The target is the bacterial UPF0102 protein AKJ08_1667.

Target sequence: MSRAPARPSERRARGLAAEARAAAWLEEQGWEILDRNHVCRRGEVDIVASKGDTLVFVEVRSRTGTGFGHPLESISFRKRRRVIAAATDWAVRANLLNQRFIRFDVITVIDRGEGEDELHWIEGAFDAEGAC

Starting binder sequence: PPFPLSPATQKAIQRLQDIVDKMVAAVEEEEEEEEEEEEEEEEEEEEEEEENAEVNAEIIKELEKLLEAMEKDGISPPLVNWVKFMLAVVKSPQ

Folding the sequences together gives this model.
């Protein structure tokens, strides 16, 4: 088993697997997946999902083993701007900007190896808990 | 909604897109991918904070004006809430 840093192809495969795991989890929670890997000039959004009158835009993080790098504190302002811009781009293209309420979540998938994983879901990771 | 959105709604959406373009312009000078190097970017945040504060003040002003106009014009609650959410995020560096 590899103790060395993952190669680029392995990191890409792990990221895709984490995203798929997060999407499946959201579906289990009653969300409809509307899009995945939306990329535009303004930024990118990993998952777009809908439930009721709410759109959620989800950032998926993939980790391995038990090594956390940093606390699960706020996303940087730059990162938030890129995510918000990509979400707005998506919602305009989908003609939903004036029809759905928004939320931003973070899902971290921790790969424990051999097909096991843990999933941590932070609802309202931006400012939804305190602002609205 | 009916295919001809009200002129007020169309204008509000266009203004929001213009404001979003301003938000993104502040970050276009960076060429590095952030996904894989996110952990090493903590030290850069302090330098960007001053520039972001000036851009944020302008963005806040524009969003506040947009929100006021939208509420006066009776724009649909989801779009109003979208602007309120953006305003809260830009005002709160938390």
């Amino acid at each position: 088993m590899s103790r060395a840093p993952a190669r680029p192809s392995e990191r890409r495969a792990r990221g895709l697997a984490a995203e798929a795991r997060a999407a499946a989890w959201l579906e289990e929670q009653g969300w409809e997946i509307l899009d995945r890997n939306h990329v535009c000039r303004r930024g990118e959004v990993d998952i777009v999902a809908s439930k009721g009158d709410t759109l959620v835009f989800v950032e998926v993080r993939s980790r391995t083993g038990t090594g956390f790098g940093h606390p699960l504190e706020s996303i940087s302002f730059r990162k938030r701007r890129r995510v918000i811009a990509a979400a707005t781009d998506w919602a305009v293209r989908a003609n939903l900007l004036n029809q759905r309420f928004i939320r931003f979540d973070v899902i971290t998938v921790i790969d424990r190896g051999e097909g096991e994983d843990e999933l941590h879901w932070i609802e309202g990771a931006f400012d939804a808990e305190g602002a609205c | 909604p009916p295919f001809p959105l009200s002129p007020a709604t169309q204008k509000a959406i266009q203004r929001l897109q213009d404001i979003v373009d301003k938000m993104v312009a502040a970050v276009e000078e960076e060429e590095e991918e952030e996904e894989e190097e996110e952990e090493e970017e903590e030290e850069e945040e302090e330098e960007e904070e001053e520039e972001n504060a000036e851009v944020n003040a302008e963005i806040i002003k524009e969003l506040e004006k947009l929100l006021e106009a939208m509420e006066k014009d009776g724009i649909s609650p989801p779009l109003v809430n979208w602007v309120k959410f953006m305003l809260a995020v830009v005002k709160s560096p938390q």

Nothing here has been measured in the lab: every structure and every change in binding is a model's prediction.

What does A88R+V89M do in the binder's third helix? Computed binding stays about level. Ala88 has no lasting partner, whereas Arg88 forms salt bridges with the target's Asp127 and Glu129. Met89 keeps the valine's contact with target Ile84 and extends to Arg80 and Phe126. These extra contacts bring no clear benefit, and the starting design remains the running best.

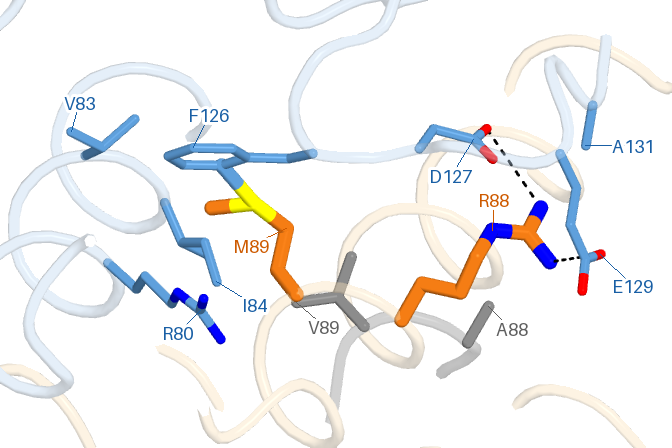
A88R+V89M, with old side chains in gray, new ones in orange, and target residues including Ile84, Phe126, Asp127 and Glu129 in blue. These views use one predicted model apiece and draw its polar contacts as dashes; the description keeps to bonds found in a majority of the models.

How does P1N, at the binder's N-terminus, fare? It is predicted to be harmless. Pro1 rests against the target's Gln99, while Asn1 finds no regular partner. That loop contact seems dispensable, and the running best is unchanged.

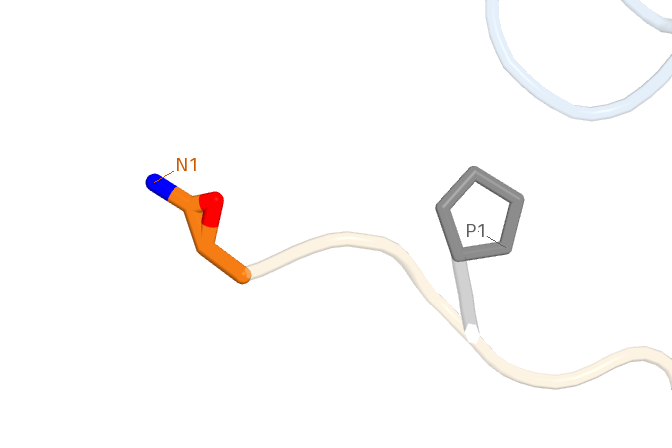
P1N, with the old binder overlaid on the new pose and no target residue near enough to draw.

What happens with E30A+N56D? The pair is predicted to strengthen binding. In the first helix, Ala30 gives up the glutamate's salt bridge to target Arg78 and only grazes that residue. In the second, Asn56 just brushes target Phe77, while Asp56 forms a salt bridge with Arg81. A negative charge may be better placed beside Arg81, though neither edit is tried alone. Both enter the running best.

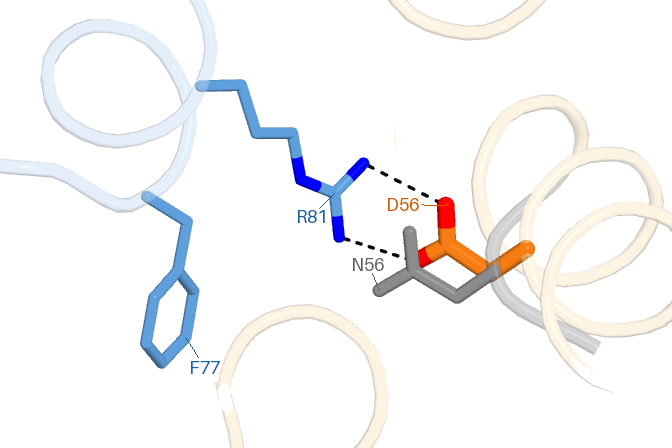
N56D beside target Phe77 and Arg81.

How does the binder respond to V24Y+E31D+P78I+W82M? Computed binding falls sharply, and the model cannot place the binder reliably. Beforehand, Val24 touches target Arg42, Glu31 pairs with target Arg82, and Pro78 lies along the target from Asn98 to Phe101. Trp82 fills a largely hydrophobic pocket that includes target Phe57, Leu97 and Ile102. With so much disturbed at once, no single edit can be blamed, and none is kept.

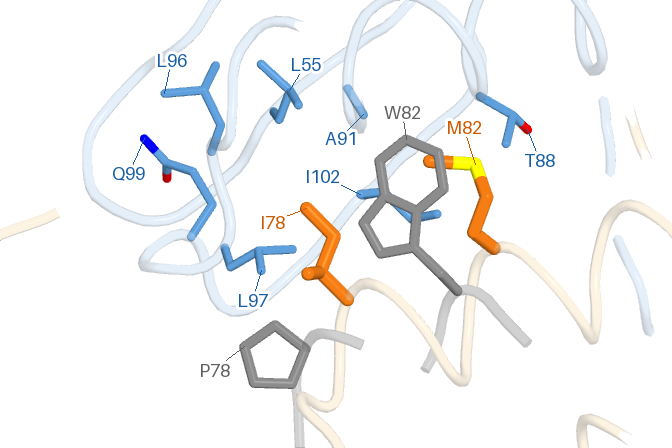
P78I+W82M among target residues including Thr88, Leu97, Gln99 and Ile102.

Does E34Q, in the first helix, matter? It is predicted to make little difference. Glu34's salt bridge with target Arg78 becomes a hydrogen bond from Gln34, which suggests that this position does not need a charge. The running best keeps Glu34.

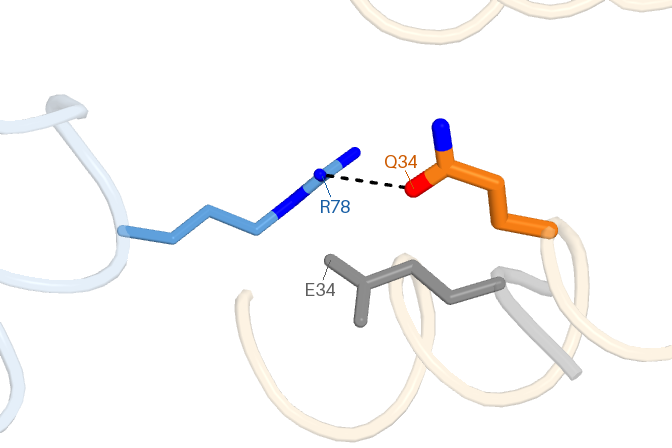
E34Q near target Arg78, with the old binder overlaid on the new pose.

What about S76E+P77R, where a loop leads into the third helix? Computed binding hardly moves. Ser76 hydrogen-bonds to the backbone of target Asn98, and Glu76 also hydrogen-bonds to that residue while leaning against it. Arg77 loses the proline's contact with target Phe101. That loss may be minor or may be offset by the other edit. Neither is carried forward.

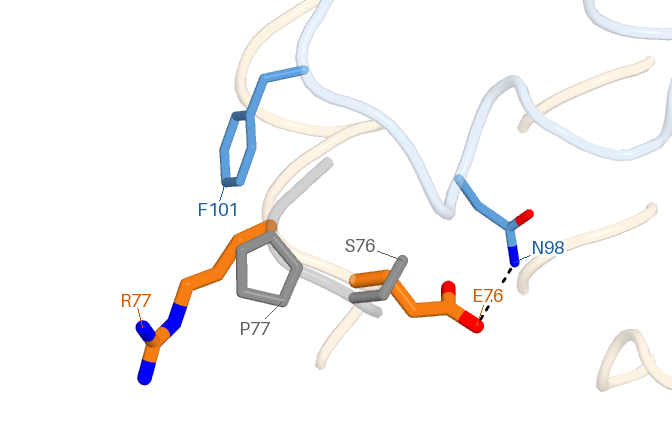
S76E+P77R beside target Asn98 and Phe101.

What comes of I13F+E34S+D56A+M86L? This design is predicted to weaken binding greatly. Phe13 keeps the isoleucine's contact with target Leu97 and adds Asn98, and Leu86 touches target Ile84 as the methionine does. Binder Ser92 also gains a backbone hydrogen bond to target Arg80. However, Ser34 and Ala56 lose the salt bridges to target Arg78 and Arg81. Stripping acids from this positively charged patch is a plausible cause, but the other edits cannot be cleared. The running best stands.

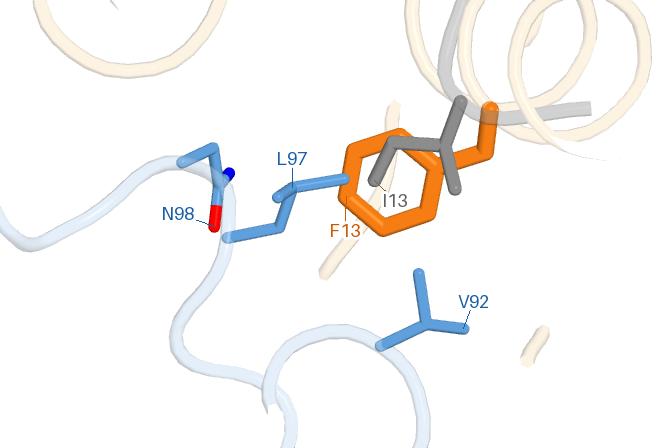
I13F near target Val92, Leu97 and Asn98.

What is the effect of W82F in the third helix? Computed binding goes up. Trp82 contacts target Phe57, Ala87, Thr88, Ala91, Leu97 and Ile102, and hydrogen-bonds to the backbone at Leu97 and Arg100. Phe82 has no such bonds and sits among target Leu97, Ile102 and Phe104. Elsewhere, binder Glu31 meets target Arg78, and binder Phe85 parts from target Ile102. The smaller ring may fit the pocket more comfortably despite touching less of it. W82F joins the running best.

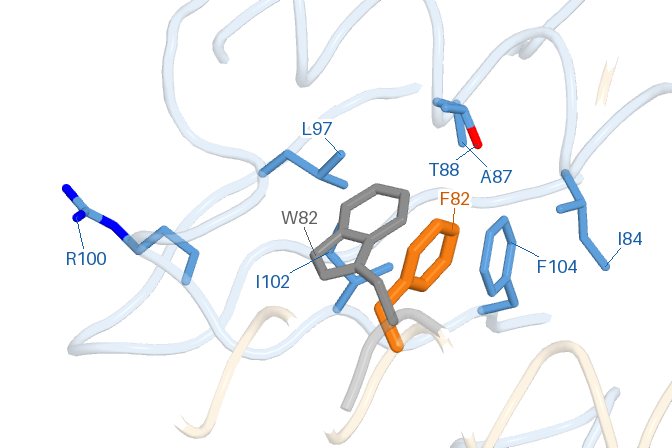
W82F among target residues including Thr88, Leu97, Ile102 and Phe104.

Where does A26V+V80K leave the binder? Predicted binding is much the same. Neither position, in the first and third helices respectively, engages the target consistently before or after. Other contacts shuffle: binder Met23 replaces Met86 against target Ile84, and binder Glu31 shifts its packing from target Arg78 to Arg82. The edits are set aside.

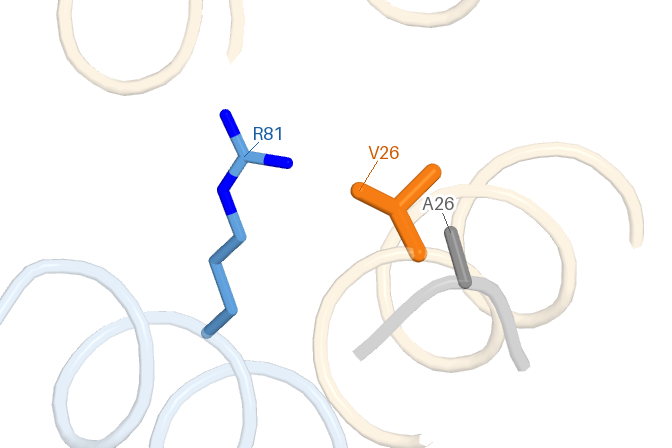
A26V with target Arg81.

Does S92A, late in the third helix, change anything? The edit is predicted to be neutral. Ser92 only skims target Ala131, and Ala92 holds no lasting contact, so the hydroxyl appears to contribute little. The running best stays as it is.

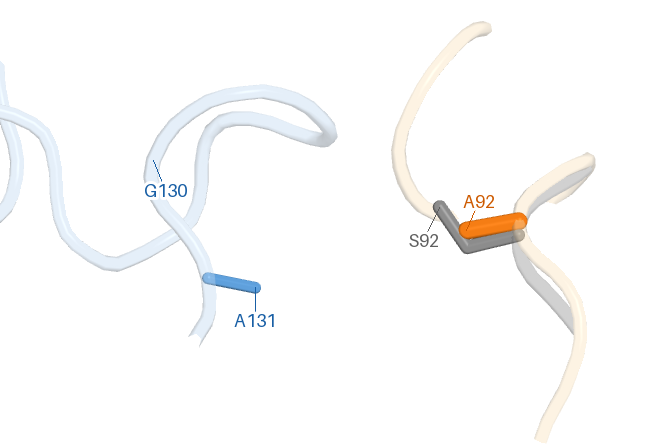
S92A near target Gly130 and Ala131.

How does E28L+F82Y compare? Computed binding is roughly unchanged. Leu28 trades the glutamate's salt bridge with target Arg82 for packing against Arg42. Tyr82 keeps the phenylalanine's neighbors and adds contact and a hydrogen bond with target Thr88. Binder Met23 and Val24 gain some packing, while Glu31 and Met86 lose some. The pocket seems to accept a hydroxyl on the ring, although the two edits could be masking each other. Neither is adopted.

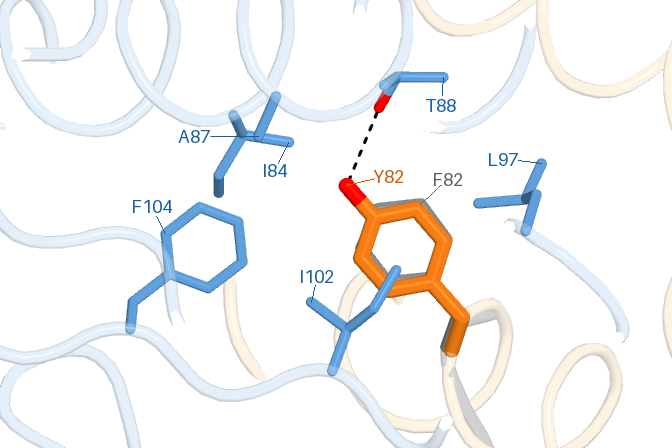
F82Y among target residues including Thr88, Leu97, Ile102 and Phe104.

What follows from S76I+L79Y? The pair is predicted to be very harmful, and no trustworthy bound structure emerges. In the running best, Ser76 hydrogen-bonds to the backbone of target Asn98, and Leu79 nestles against target Leu97 and Asn98. Isoleucine has no hydroxyl to offer, and tyrosine may fit poorly against this target loop, but the design cannot separate the two effects. Both edits are dropped.

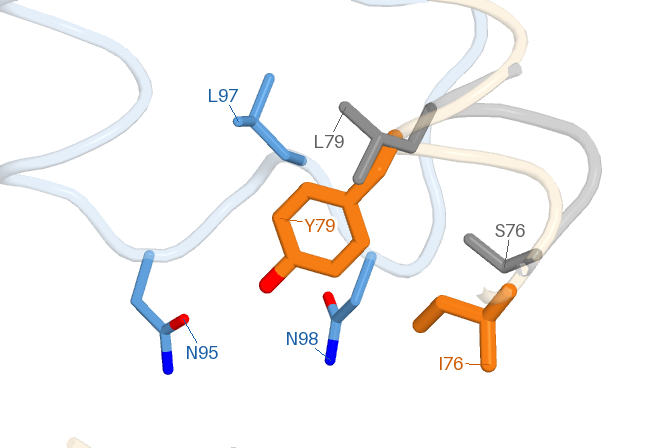
S76I+L79Y beside target Asn95, Leu97 and Asn98.

What does L79Q do on its own? It is predicted to weaken binding severely, again leaving the binder's placement uncertain. Here the loss traces to one position. Glutamine is near leucine in size but polar, so the contact with target Leu97 and Asn98 probably depends on a nonpolar side chain. The bulkier, partly polar tyrosine of the previous design may likewise be a poor substitute. Leu79 stays in the running best.

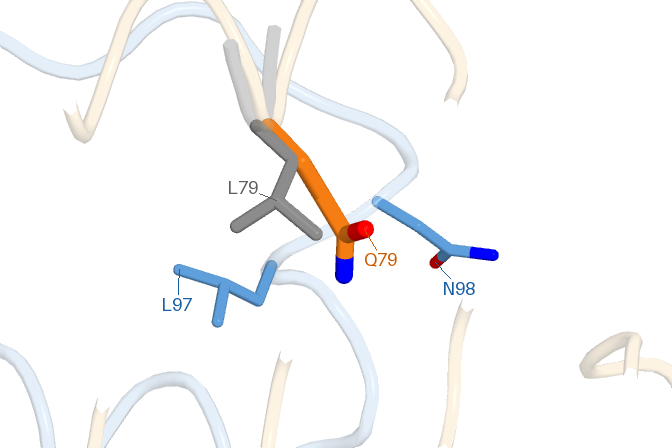
L79Q beside target Leu97 and Asn98.

How does M86N, further along the third helix, turn out? Computed binding holds steady. Met86 rests on target Ile84, which the shorter, polar Asn86 scarcely reaches. Binder Met23, Val24 and Phe82 gain contacts with target Arg81, Arg82 and Thr88 respectively, while binder Val27 leaves Arg81 and Glu34 loses its bridge to Arg78. Unlike position 79, this site appears to tolerate an amide. The running best does not change.

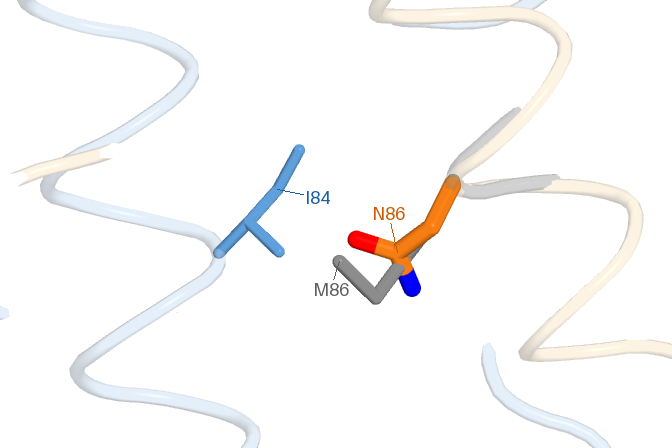
M86N next to target Ile84.

What is the result of V27E+P78N? Computed binding goes down. Glu27 keeps the valine's contacts with target Arg78 and Arg81 and adds salt bridges to both. Asn78 hydrogen-bonds to the backbone of target Gln99 but loses the proline's contact with Phe101, and binder Pro77 and Asn81 also come away from that ring. The lost packing may outweigh the new polar bonds, though neither edit is isolated. The pair is discarded.

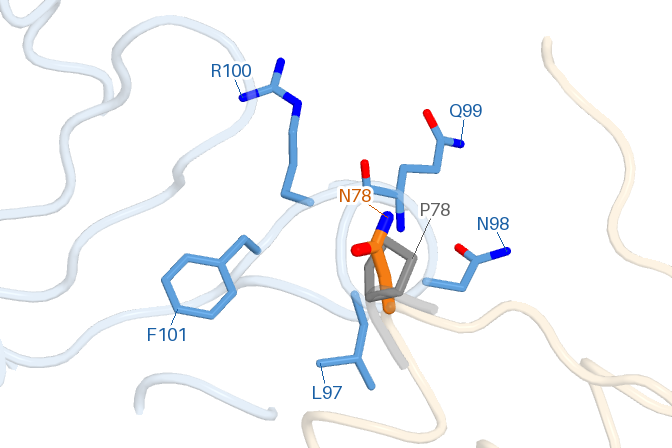
P78N along the target stretch from Leu97 to Phe101.

What does K61R+M86N+S92A+P93S bring? Together the edits are predicted to be helpful. Position 61 has no regular target partner either way, Asn86 loosens the contact with target Ile84, and position 92 still only grazes target Ala131. Pro93 merely brushes target Arg80, whereas Ser93 lies against Phe77 and hydrogen-bonds to Arg81. Binder Asp21, Met23 and Phe82 add contacts with target Arg42, Arg81 and Thr88 respectively, while binder Glu31 slips off Arg78.

M86N and S92A are each neutral alone, so the new contacts of Ser93 are a tempting explanation, but K61R or the combination could also be responsible. All four edits pass into the running best.

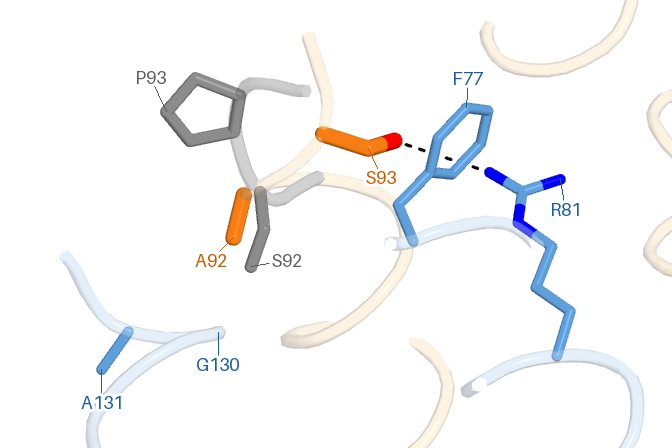
S92A+P93S near target Phe77, Arg81, Gly130 and Ala131.

How does D21S+N86D play out? Computed binding drops steeply, with no dependable pose to inspect. Serine removes the charge that Asp21 uses in its salt bridge with target Arg42, while Asp86 puts a charge where the asparagine lightly touches the nonpolar target Ile84. Either change could be costly, and both are left behind.

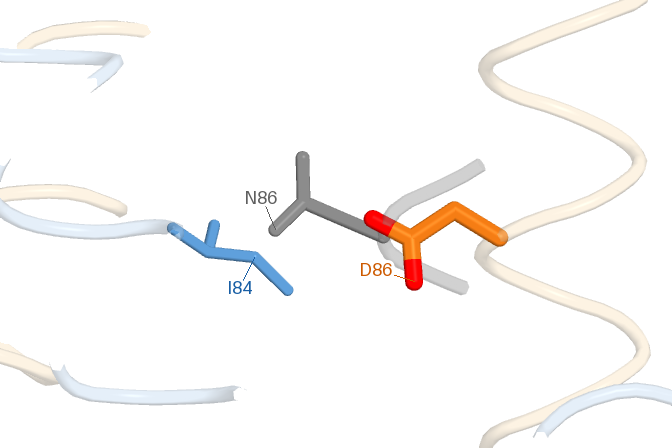
N86D near target Ile84, with the variant overlaid on the earlier design's pose.

What does A25E do in the first helix? It is predicted to leave binding about the same. Ala25 makes no sustained contact, and Glu25 forms a salt bridge with target Arg42. That arginine already pairs with binder Asp21, so another acid may add little. The edit is not kept.

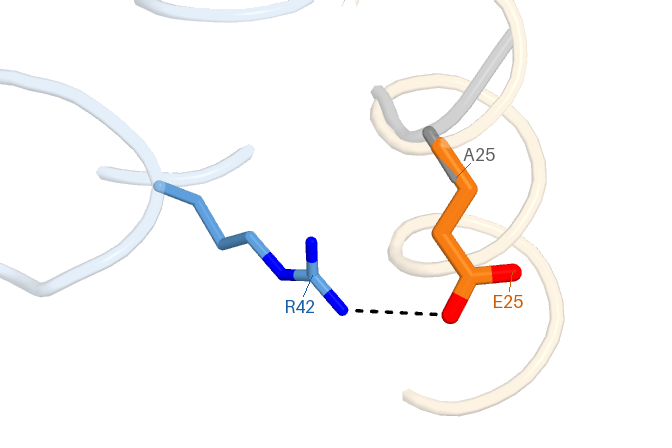
A25E beside target Arg42.

The best design overall carries E30A+N56D+K61R+W82F+M86N+S92A+P93S. It is predicted to bind far better than the starting design, and its interface is modelled with confidence.

Final binder sequence: PPFPLSPATQKAIQRLQDIVDKMVAAVEEAEEEEEEEEEEEEEEEEEEEEENAEVDAEIIRELEKLLEAMEKDGISPPLVNFVKFNLAVVKASQ

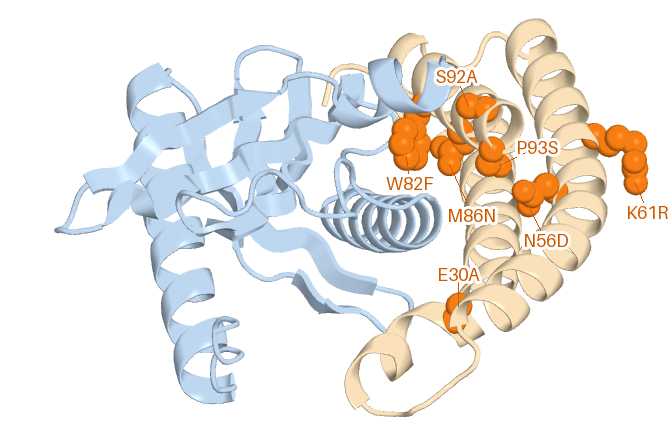
The whole final complex, with the target in pale blue, the binder in pale orange, and side chains that differ from the start as orange spheres.

Against this target, the predictions favor a hydrophobic core supplied by the binder's third helix. Position 79 does best with leucine against target Leu97 and Asn98. Position 82 suits an aromatic ring among target Thr88, Leu97, Ile102 and Phe104, with phenylalanine preferred to tryptophan and tyrosine apparently tolerated. Binder Pro78 lies against target Phe101 and seems worth preserving, while binder Phe85 and Val89 cover target Ile84.

Around that core, the favored designs meet the target's arginines with acidic or polar side chains: binder Asp21 at Arg42, Glu31 at Arg82, and Asp56 and Ser93 at Arg81. Support for these comes from combined edits, so their individual worth is uncertain.

The predictions argue most clearly against a polar side chain such as glutamine at binder position 79. They also disfavor designs that replace Pro78, remove the ring at 82, strip the acid from 21 or 56, or put a charge at 86, although each of those edits comes with others. Extra salt bridges from positions 25, 27 or 88 come with no predicted gain, so a new contact is not in itself a sign of a better design.